# Side-chain mutations in a minibinder against a bacterial VWA domain-containing protein

The binder covered a surface of strands and loops on its target, a bacterial VWA domain-containing protein, where aromatic and aliphatic side chains lay among polar and charged ones. All structures and outcomes described here were computed, and none was measured.

Target sequence: MATVDVLIAVDVEGAMSSQSLQNNVYLMDTNKFFGSYQEGQSELITKLRQGDRIIWSVSPIDPGTNVSISGFTGQAVGVNVTPTQNSDGSWTSLFSEAPPSPGTAIQYSVNLSFEGAQMSFDPFLVLAS

Starting minibinder, 63 residues: EHKHIRVLRVIRRHLVRTGLIEEDDPEFDALIEEARREFPPPVGPEDVPGFARLVRRFLRRLR

The predicted pose of the binder on its target:
Amino acid sequence: MATVDVLIAVDVEGAMSSQSLQNNVYLMDTNKFFGSYQEGQSELITKLRQGDRIIWSVSPIDPGTNVSISGFTGQAVGVNVTPTQNSDGSWTSLFSEAPPSPGTAIQYSVNLSFEGAQMSFDPFLVLAS
Amino acid sequence: EHKHIRVLRVIRRHLVRTGLIEEDDPEFDALIEEARREFPPPVGPEDVPGFARLVRRFLRRLR
Repeated sequence: MATVDVLIAVDVEGAMSSQSLQNNVYLMDTNKFFGSYQEGQSELITKLRQGDRIIWSVSPIDPGTNVSISGFTGQAVGVNVTPTQNSDGSWTSLFSEAPPSPGTAIQYSVNLSFEGAQMSFDPFLVLAS
Repeated sequence: EHKHIRVLRVIRRHLVRTGLIEEDDPEFDALIEEARREFPPPVGPEDVPGFARLVRRFLRRLR
């Protein structure tokens, strides 16, 4: 079992002023993959094996601003992951390699909450062989 | 200061927290200096793809 940490860094002021996560979210995981959210797309694909643990952490880029993960939805939720919130606001799940096949990307949605607004983006998981 | 530099500070904190680098990693310091040159204040045009390429290059060098 390995732990895969996903960082979600958010420009809260930029997202609120533009009403969009485009160019305002930065994504990274411990497999050394980096992407940035563009409207209608996510570039982060997190590679996982059966029984790996994934941890999602969200941080604002500016002190004095706040963002949290309010939940997860989408294709992989309830199938490959069942995220639960830790006391520090991060979220964690074990990964199950139930369908689909290795190499197939599975989309999920991360719901972010800040300043009473909600926005979401749709990254991917891939079962590594 | 350009927002990409603020993002790098969040990335550094994360990499330290997850044990991939130490807090005073000289290669990360060099990354910040390179980014300050590429993304100088006051904020110029935002180049998220260029920033992502710079960060990805650093990440490929981690052990």

Each step was made on the current lead, initially the starting design, and its mutations were carried forward only where stated. Target residues are labelled as such, and all others belong to the binder.

## Around target Tyr26, Phe34 and Lys32

Step 1, Phe51Ile, replaced a helix 3 ring that rested against target Tyr26 and Phe34. Predicted binding was weaker. Isoleucine made no steady contact, probably lacking the reach to meet these aromatic side chains.

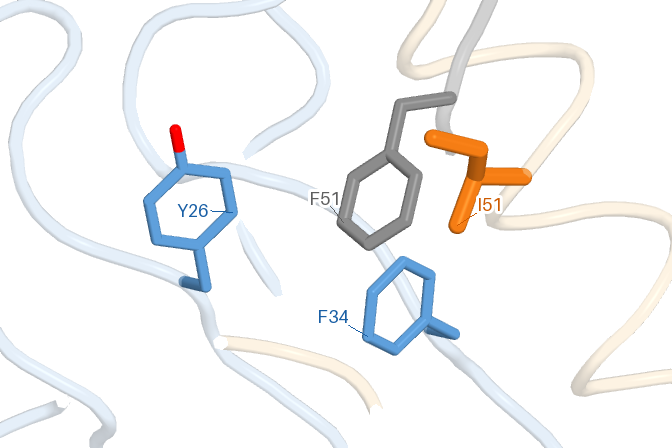
Phe51Ile beside target Tyr26 and Phe34, with the old side chain gray, the new one orange and target residues blue. Dashes in these pictures mark polar contacts in a single prediction; the description keeps to bonds found in a majority of the models.

In step 2, His4Ile changed a helix 1 residue that also touched target Tyr26. The modelled interface deteriorated. Isoleucine did not engage the target, suggesting that a flat ring suited this position better than a branched chain.

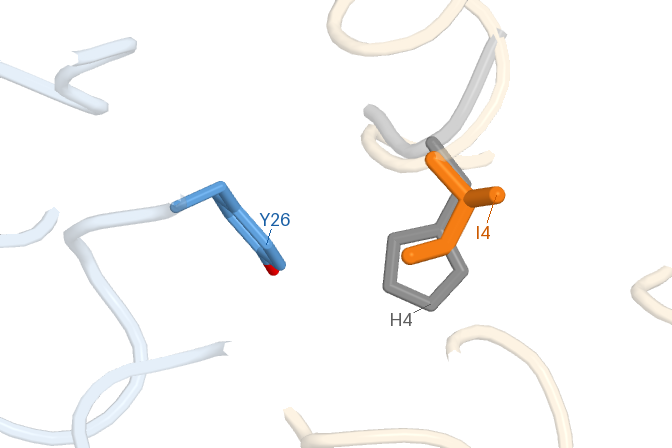
His4Ile beside target Tyr26.

Step 3, Leu62Glu, altered a loop residue that lay against target Lys32 and hydrogen-bonded to it through the backbone. The prediction hardly moved. Glutamate formed no lasting salt bridge, but Arg60 now touched the lysine, perhaps offsetting the lost contacts.

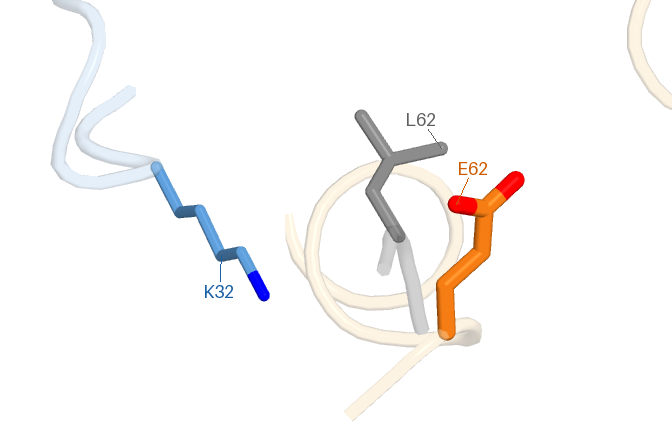
Leu62Glu beside target Lys32.

Step 4 combined Glu46Arg/Phe51Ile/Leu62Arg. Glu46 had grazed target Asn23, Phe51 had met target Tyr26 and Phe34, and Leu62 had held target Lys32. The variant underperformed in silico. None of the new residues made steady contact, and Phe51Ile, unfavorable alone, may have contributed.

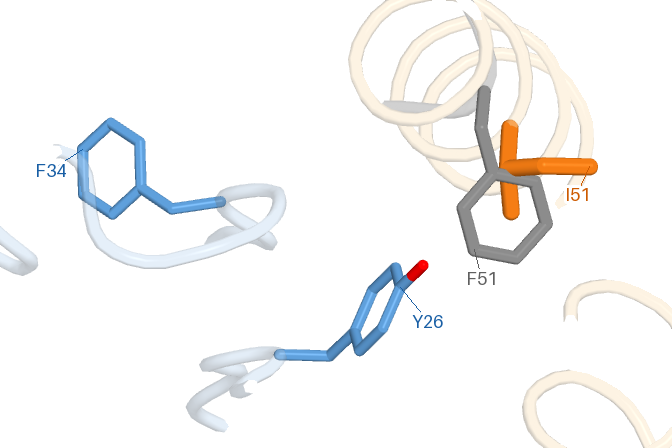
Phe51Ile, from the combined mutations, beside target Tyr26 and Phe34.

In step 5, Val7Ile enlarged a helix 1 residue touching target Tyr26 and Ile61. The predicted effect was neutral. Isoleucine additionally reached target Phe34, but His4 and Phe51 lost target Tyr26, so gains and losses may have cancelled.

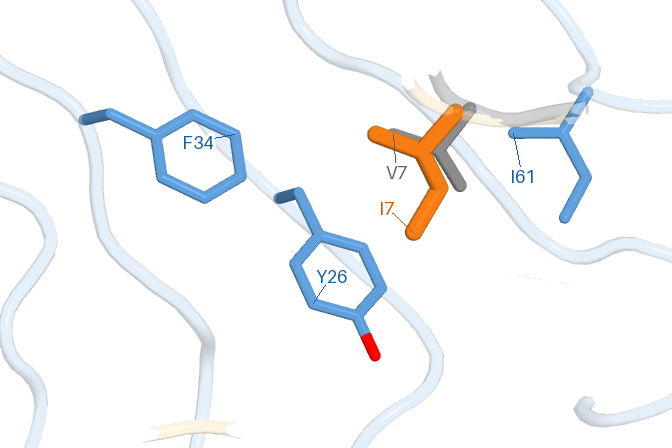
Val7Ile among target Tyr26, Phe34 and Ile61.

## Helix 1 and its surroundings

Step 6 introduced His14Asn/Glu46Ile/Leu59Val. His14 had touched target Leu7 and Met28, Glu46 had brushed target Asn23, and Leu59 had met target Met28 and Lys32. The calculation disfavored the combination. Val59 kept its partners, Ile46 had none, and both Asn14 and Ile11 lost target Met28. Poorer coverage of that methionine was a plausible cause, though no single mutation could be blamed.

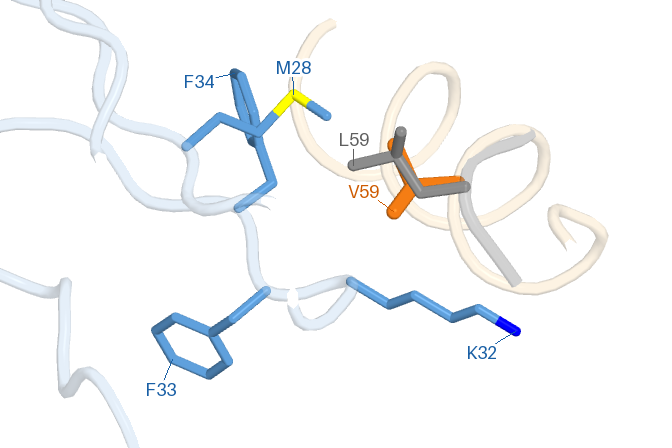
Leu59Val near target Met28, Lys32, Phe33 and Phe34.

Step 7, His14Phe, changed only the histidine lying over target Leu7 and Met28. Predicted binding was stronger, and this design became the current lead. Phenylalanine kept both contacts and extended to target Asp5, Val6, Asp29 and Thr30. A larger, nonpolar ring probably covered these strands better than the polar imidazole.

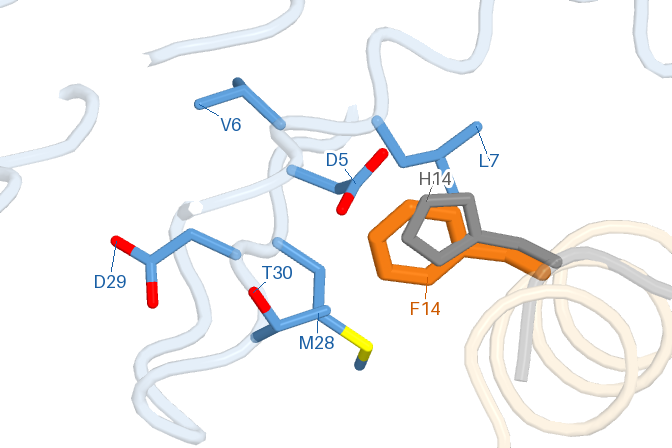
His14Phe with target Asp5, Val6, Leu7, Met28, Asp29 and Thr30.

In step 8, His4Phe replaced a histidine that by then only skimmed target Tyr26. The variant outperformed the current lead in silico and took its place. Phenylalanine touched the tyrosine just as lightly, so contacts did not explain the gain, although it fitted a preference for a ring here.

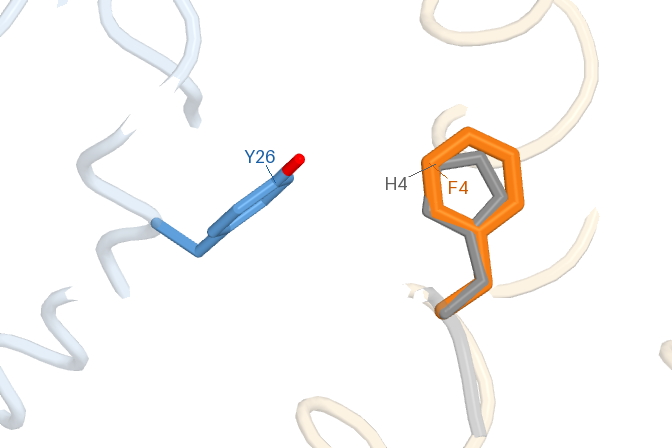
His4Phe beside target Tyr26.

Step 9, Leu20Tyr, altered a loop residue resting on target Thr30. The predicted effect was negative. Tyrosine kept the contact and added a hydrogen bond to the threonine's backbone. Losses elsewhere may have outweighed this, as Pro45 left target Asn23 and Gln38, and Lys3 fitted less closely against target Asp11.

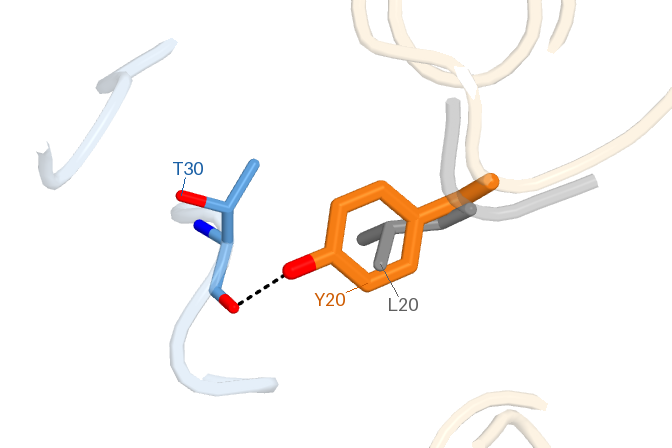
Leu20Tyr beside target Thr30.

Glu27Asp, in step 10, shortened a helix 2 residue with no regular partner on the target. Predicted binding stayed about the same. Aspartate likewise made no contact and preserved the charge, which probably explained the tolerance.

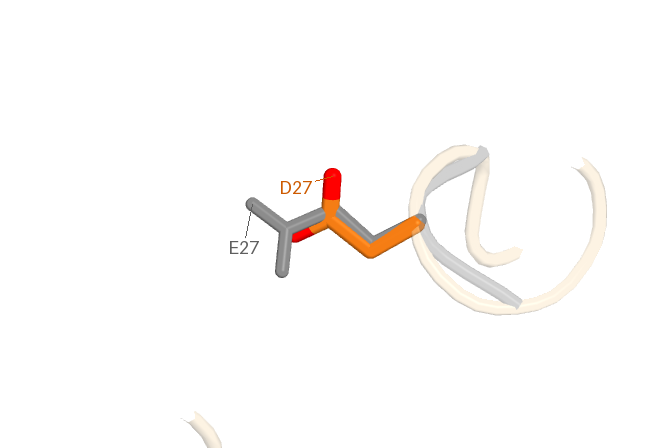
Glu27Asp, with no target residue close enough to draw.

Step 11, Val7Met, returned to the valine between target Tyr26 and Ile61. The mutation was disfavored by the calculation. Methionine retained both partners, but other contacts lapsed, including that of Ile11 with target Phe34. Since isoleucine had been tolerated, a compact, branched side chain appeared to fit better than a long, flexible one.

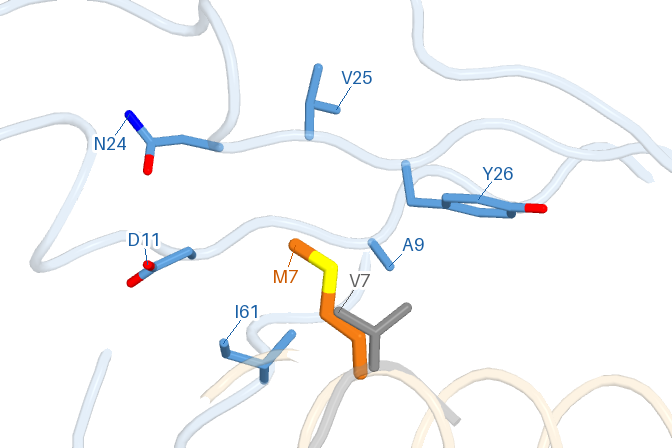
Val7Met with nearby target residues, including Tyr26 and Ile61.

## Over target Met28

In step 12, Ile11Val trimmed a helix 1 residue spanning target Met28 and Phe34. The modelled interface was about as good as before. Valine reached only the methionine, while Phe51 gained contact with target Phe34 and may have compensated.

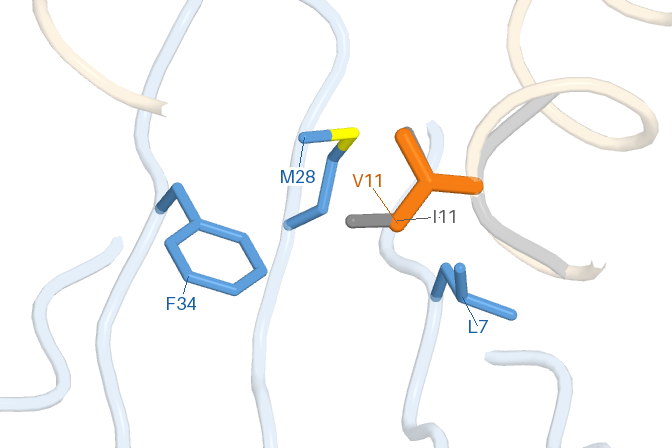
Ile11Val near target Leu7, Met28 and Phe34.

Step 13, Leu15Ile, moved the branch point of another side chain touching target Met28. The calculation showed no clear preference. Isoleucine maintained the contact, suggesting that either aliphatic shape could serve.

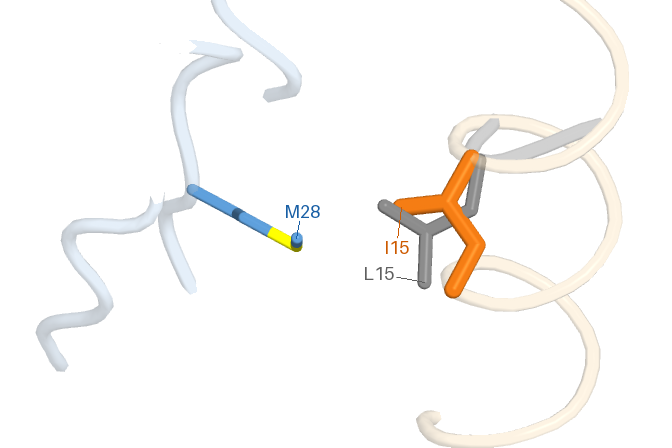
Leu15Ile beside target Met28.

Step 14, Phe14His, restored histidine where phenylalanine had covered target Asp5 to Leu7 and target Met28 to Thr30. The modelled interface deteriorated. The footprint shrank back to target Leu7 and Met28, supporting the inference that the broader, nonpolar ring mattered.

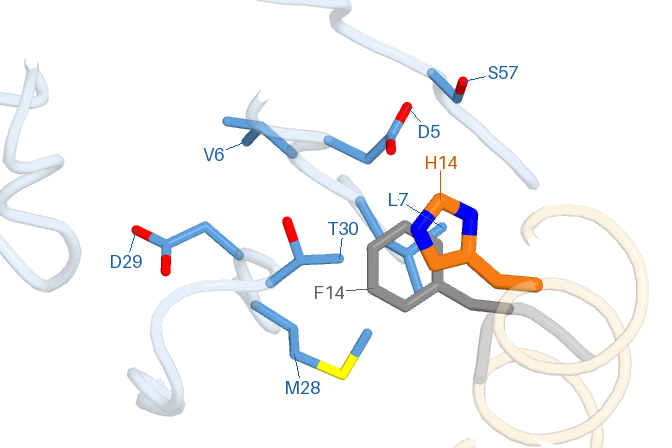
Phe14His with target Asp5 to Leu7, Met28 to Thr30, and Ser57.

In step 15, Ile11Trp put an indole in place of the side chain bridging target Met28 and Phe34. Predicted binding was far weaker. Tryptophan touched the same residues, but backbone hydrogen bonds from Pro45 to target Gln38 and from Arg63 to target Lys32 disappeared. Its bulk may have shifted the binder enough to loosen both ends of helix 3.

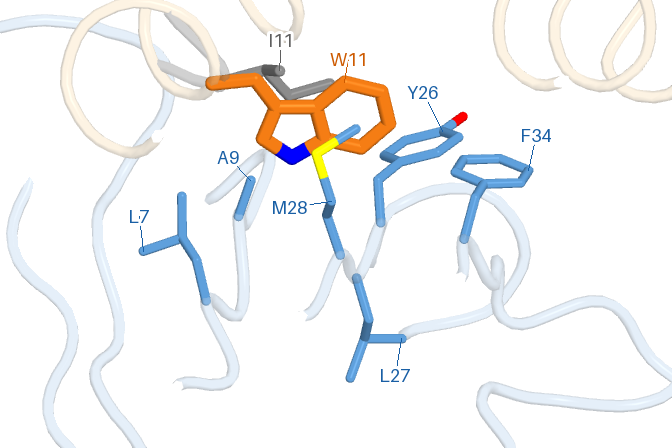
Ile11Trp among target residues including Tyr26, Met28 and Phe34.

## From target Asn23 and Gln38 to the central strands

Step 16, Val48Tyr, enlarged a helix 3 residue in contact with target Gln38. The variant performed much like the current lead in silico. Tyrosine instead met target Tyr26, Phe34 and Gln41, a gain possibly balanced by the loss of the Pro45 hydrogen bond to target Gln38.

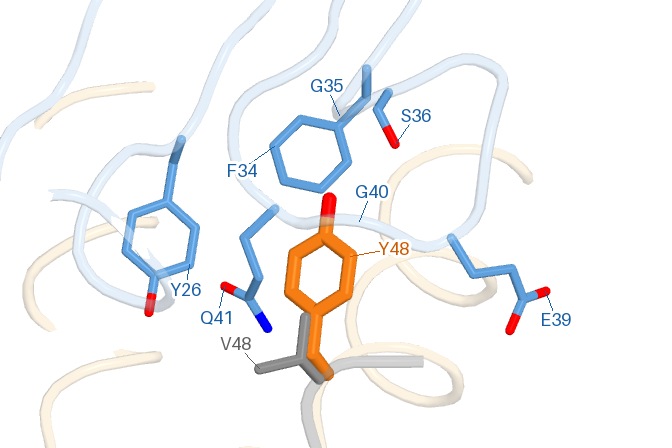
Val48Tyr near target residues including Tyr26, Phe34 and Gln41.

Step 17 combined Thr18Val/Glu38Arg/Val48Ile. Thr18 had touched target Asp5 and Thr30, Glu38 had lacked a steady partner, and Val48 had met target Gln38. The modelled interface improved, and all three mutations entered the current lead. Val18 kept the same neighbors, Arg38 stayed unengaged, and Ile48 added target Asn23. Extra nonpolar contact at the edges may have helped, but the individual contributions were not separated.

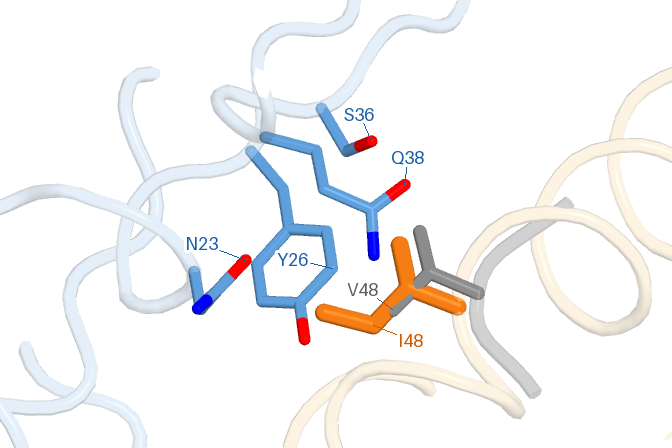
Val48Ile with target Asn23, Tyr26, Ser36 and Gln38.

Step 18 introduced Ile11Phe/Pro45Glu/Ile48Glu. Ile11 had lain against target Met28 and Phe34, while Pro45 and Ile48 had both engaged target Asn23 and Gln38. The predicted effect was negative. Phe11 added target Leu7 and Tyr26, and Glu48 hydrogen-bonded to that tyrosine, but Glu45 made no steady contact and positions 48 and 49 also lost target Gln38. Central crowding, loss of the proline or added charge could each have contributed.

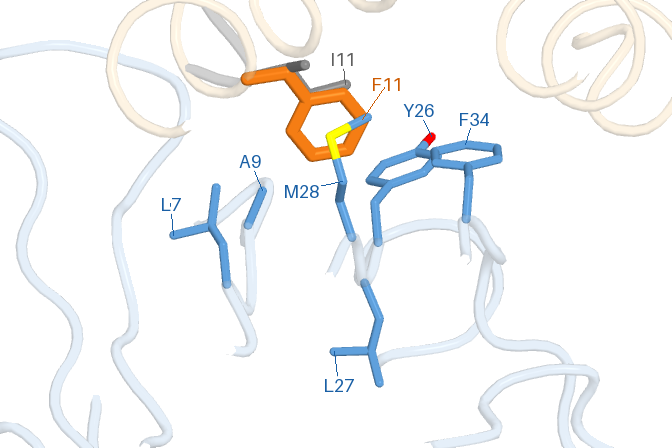
Ile11Phe among target residues including Leu7, Tyr26, Met28 and Phe34.

Step 19 applied Ile11Val to the current lead, in which isoleucine still spanned target Met28 and Phe34. This time predicted binding was weaker. Valine again lost target Phe34 as Phe51 picked it up, but Ile48 and Pro49 also parted from target Gln38. The contrast with step 12 suggested that tolerance of the smaller residue depended on the surrounding sequence.

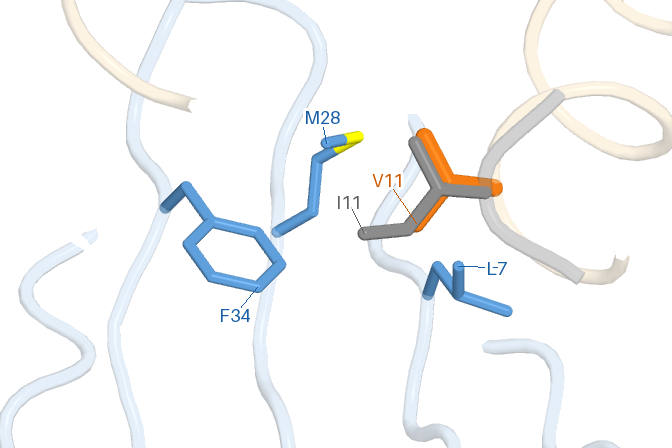
Ile11Val beside target Leu7, Met28 and Phe34.

## The interface as a whole

The best design came from step 17 and carried His4Phe/His14Phe/Thr18Val/Glu38Arg/Val48Ile. It far outperformed the starting design in silico, and its interface was predicted with confidence.

Final sequence: EHKFIRVLRVIRRFLVRVGLIEEDDPEFDALIEEARRRFPPPVGPEDIPGFARLVRRFLRRLR

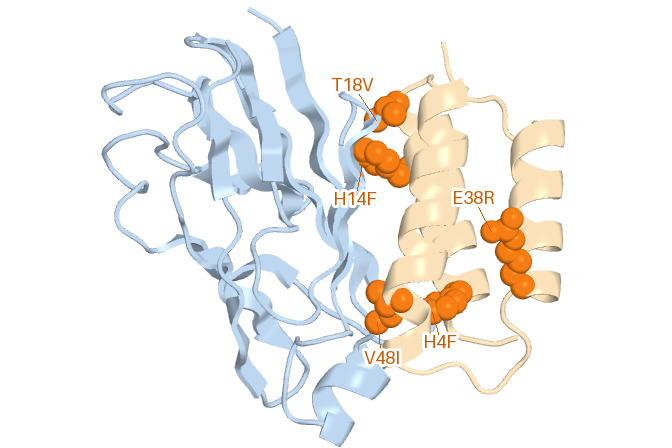
The final complex, with the target pale blue, the binder pale orange and side chains that differ from the start as orange spheres.

The predictions favored a closely fitted nonpolar face over target Leu7, Tyr26, Met28, Phe34 and Ile61. On helix 1, this meant phenylalanine at positions 4 and 14, valine or isoleucine at 7, isoleucine at 11, and leucine or isoleucine at 15. On helix 3, it meant phenylalanine at 51, with Pro45 and Ile48 beside target Asn23 and Gln38, although support for that pair came from combined mutations. Salt bridges from Lys3 to target Asp11 and from Arg6 to target Asp62 flanked this face, but neither residue was varied.

The calculation disfavored tryptophan at 11 most strongly, along with methionine at 7, tyrosine at 20, isoleucine at 4 or 51, and a return to histidine at 14. Added contacts did not reliably strengthen predicted binding when others were lost, so the predictions favored covering the hydrophobic center while preserving the edge contacts, particularly around target Gln38.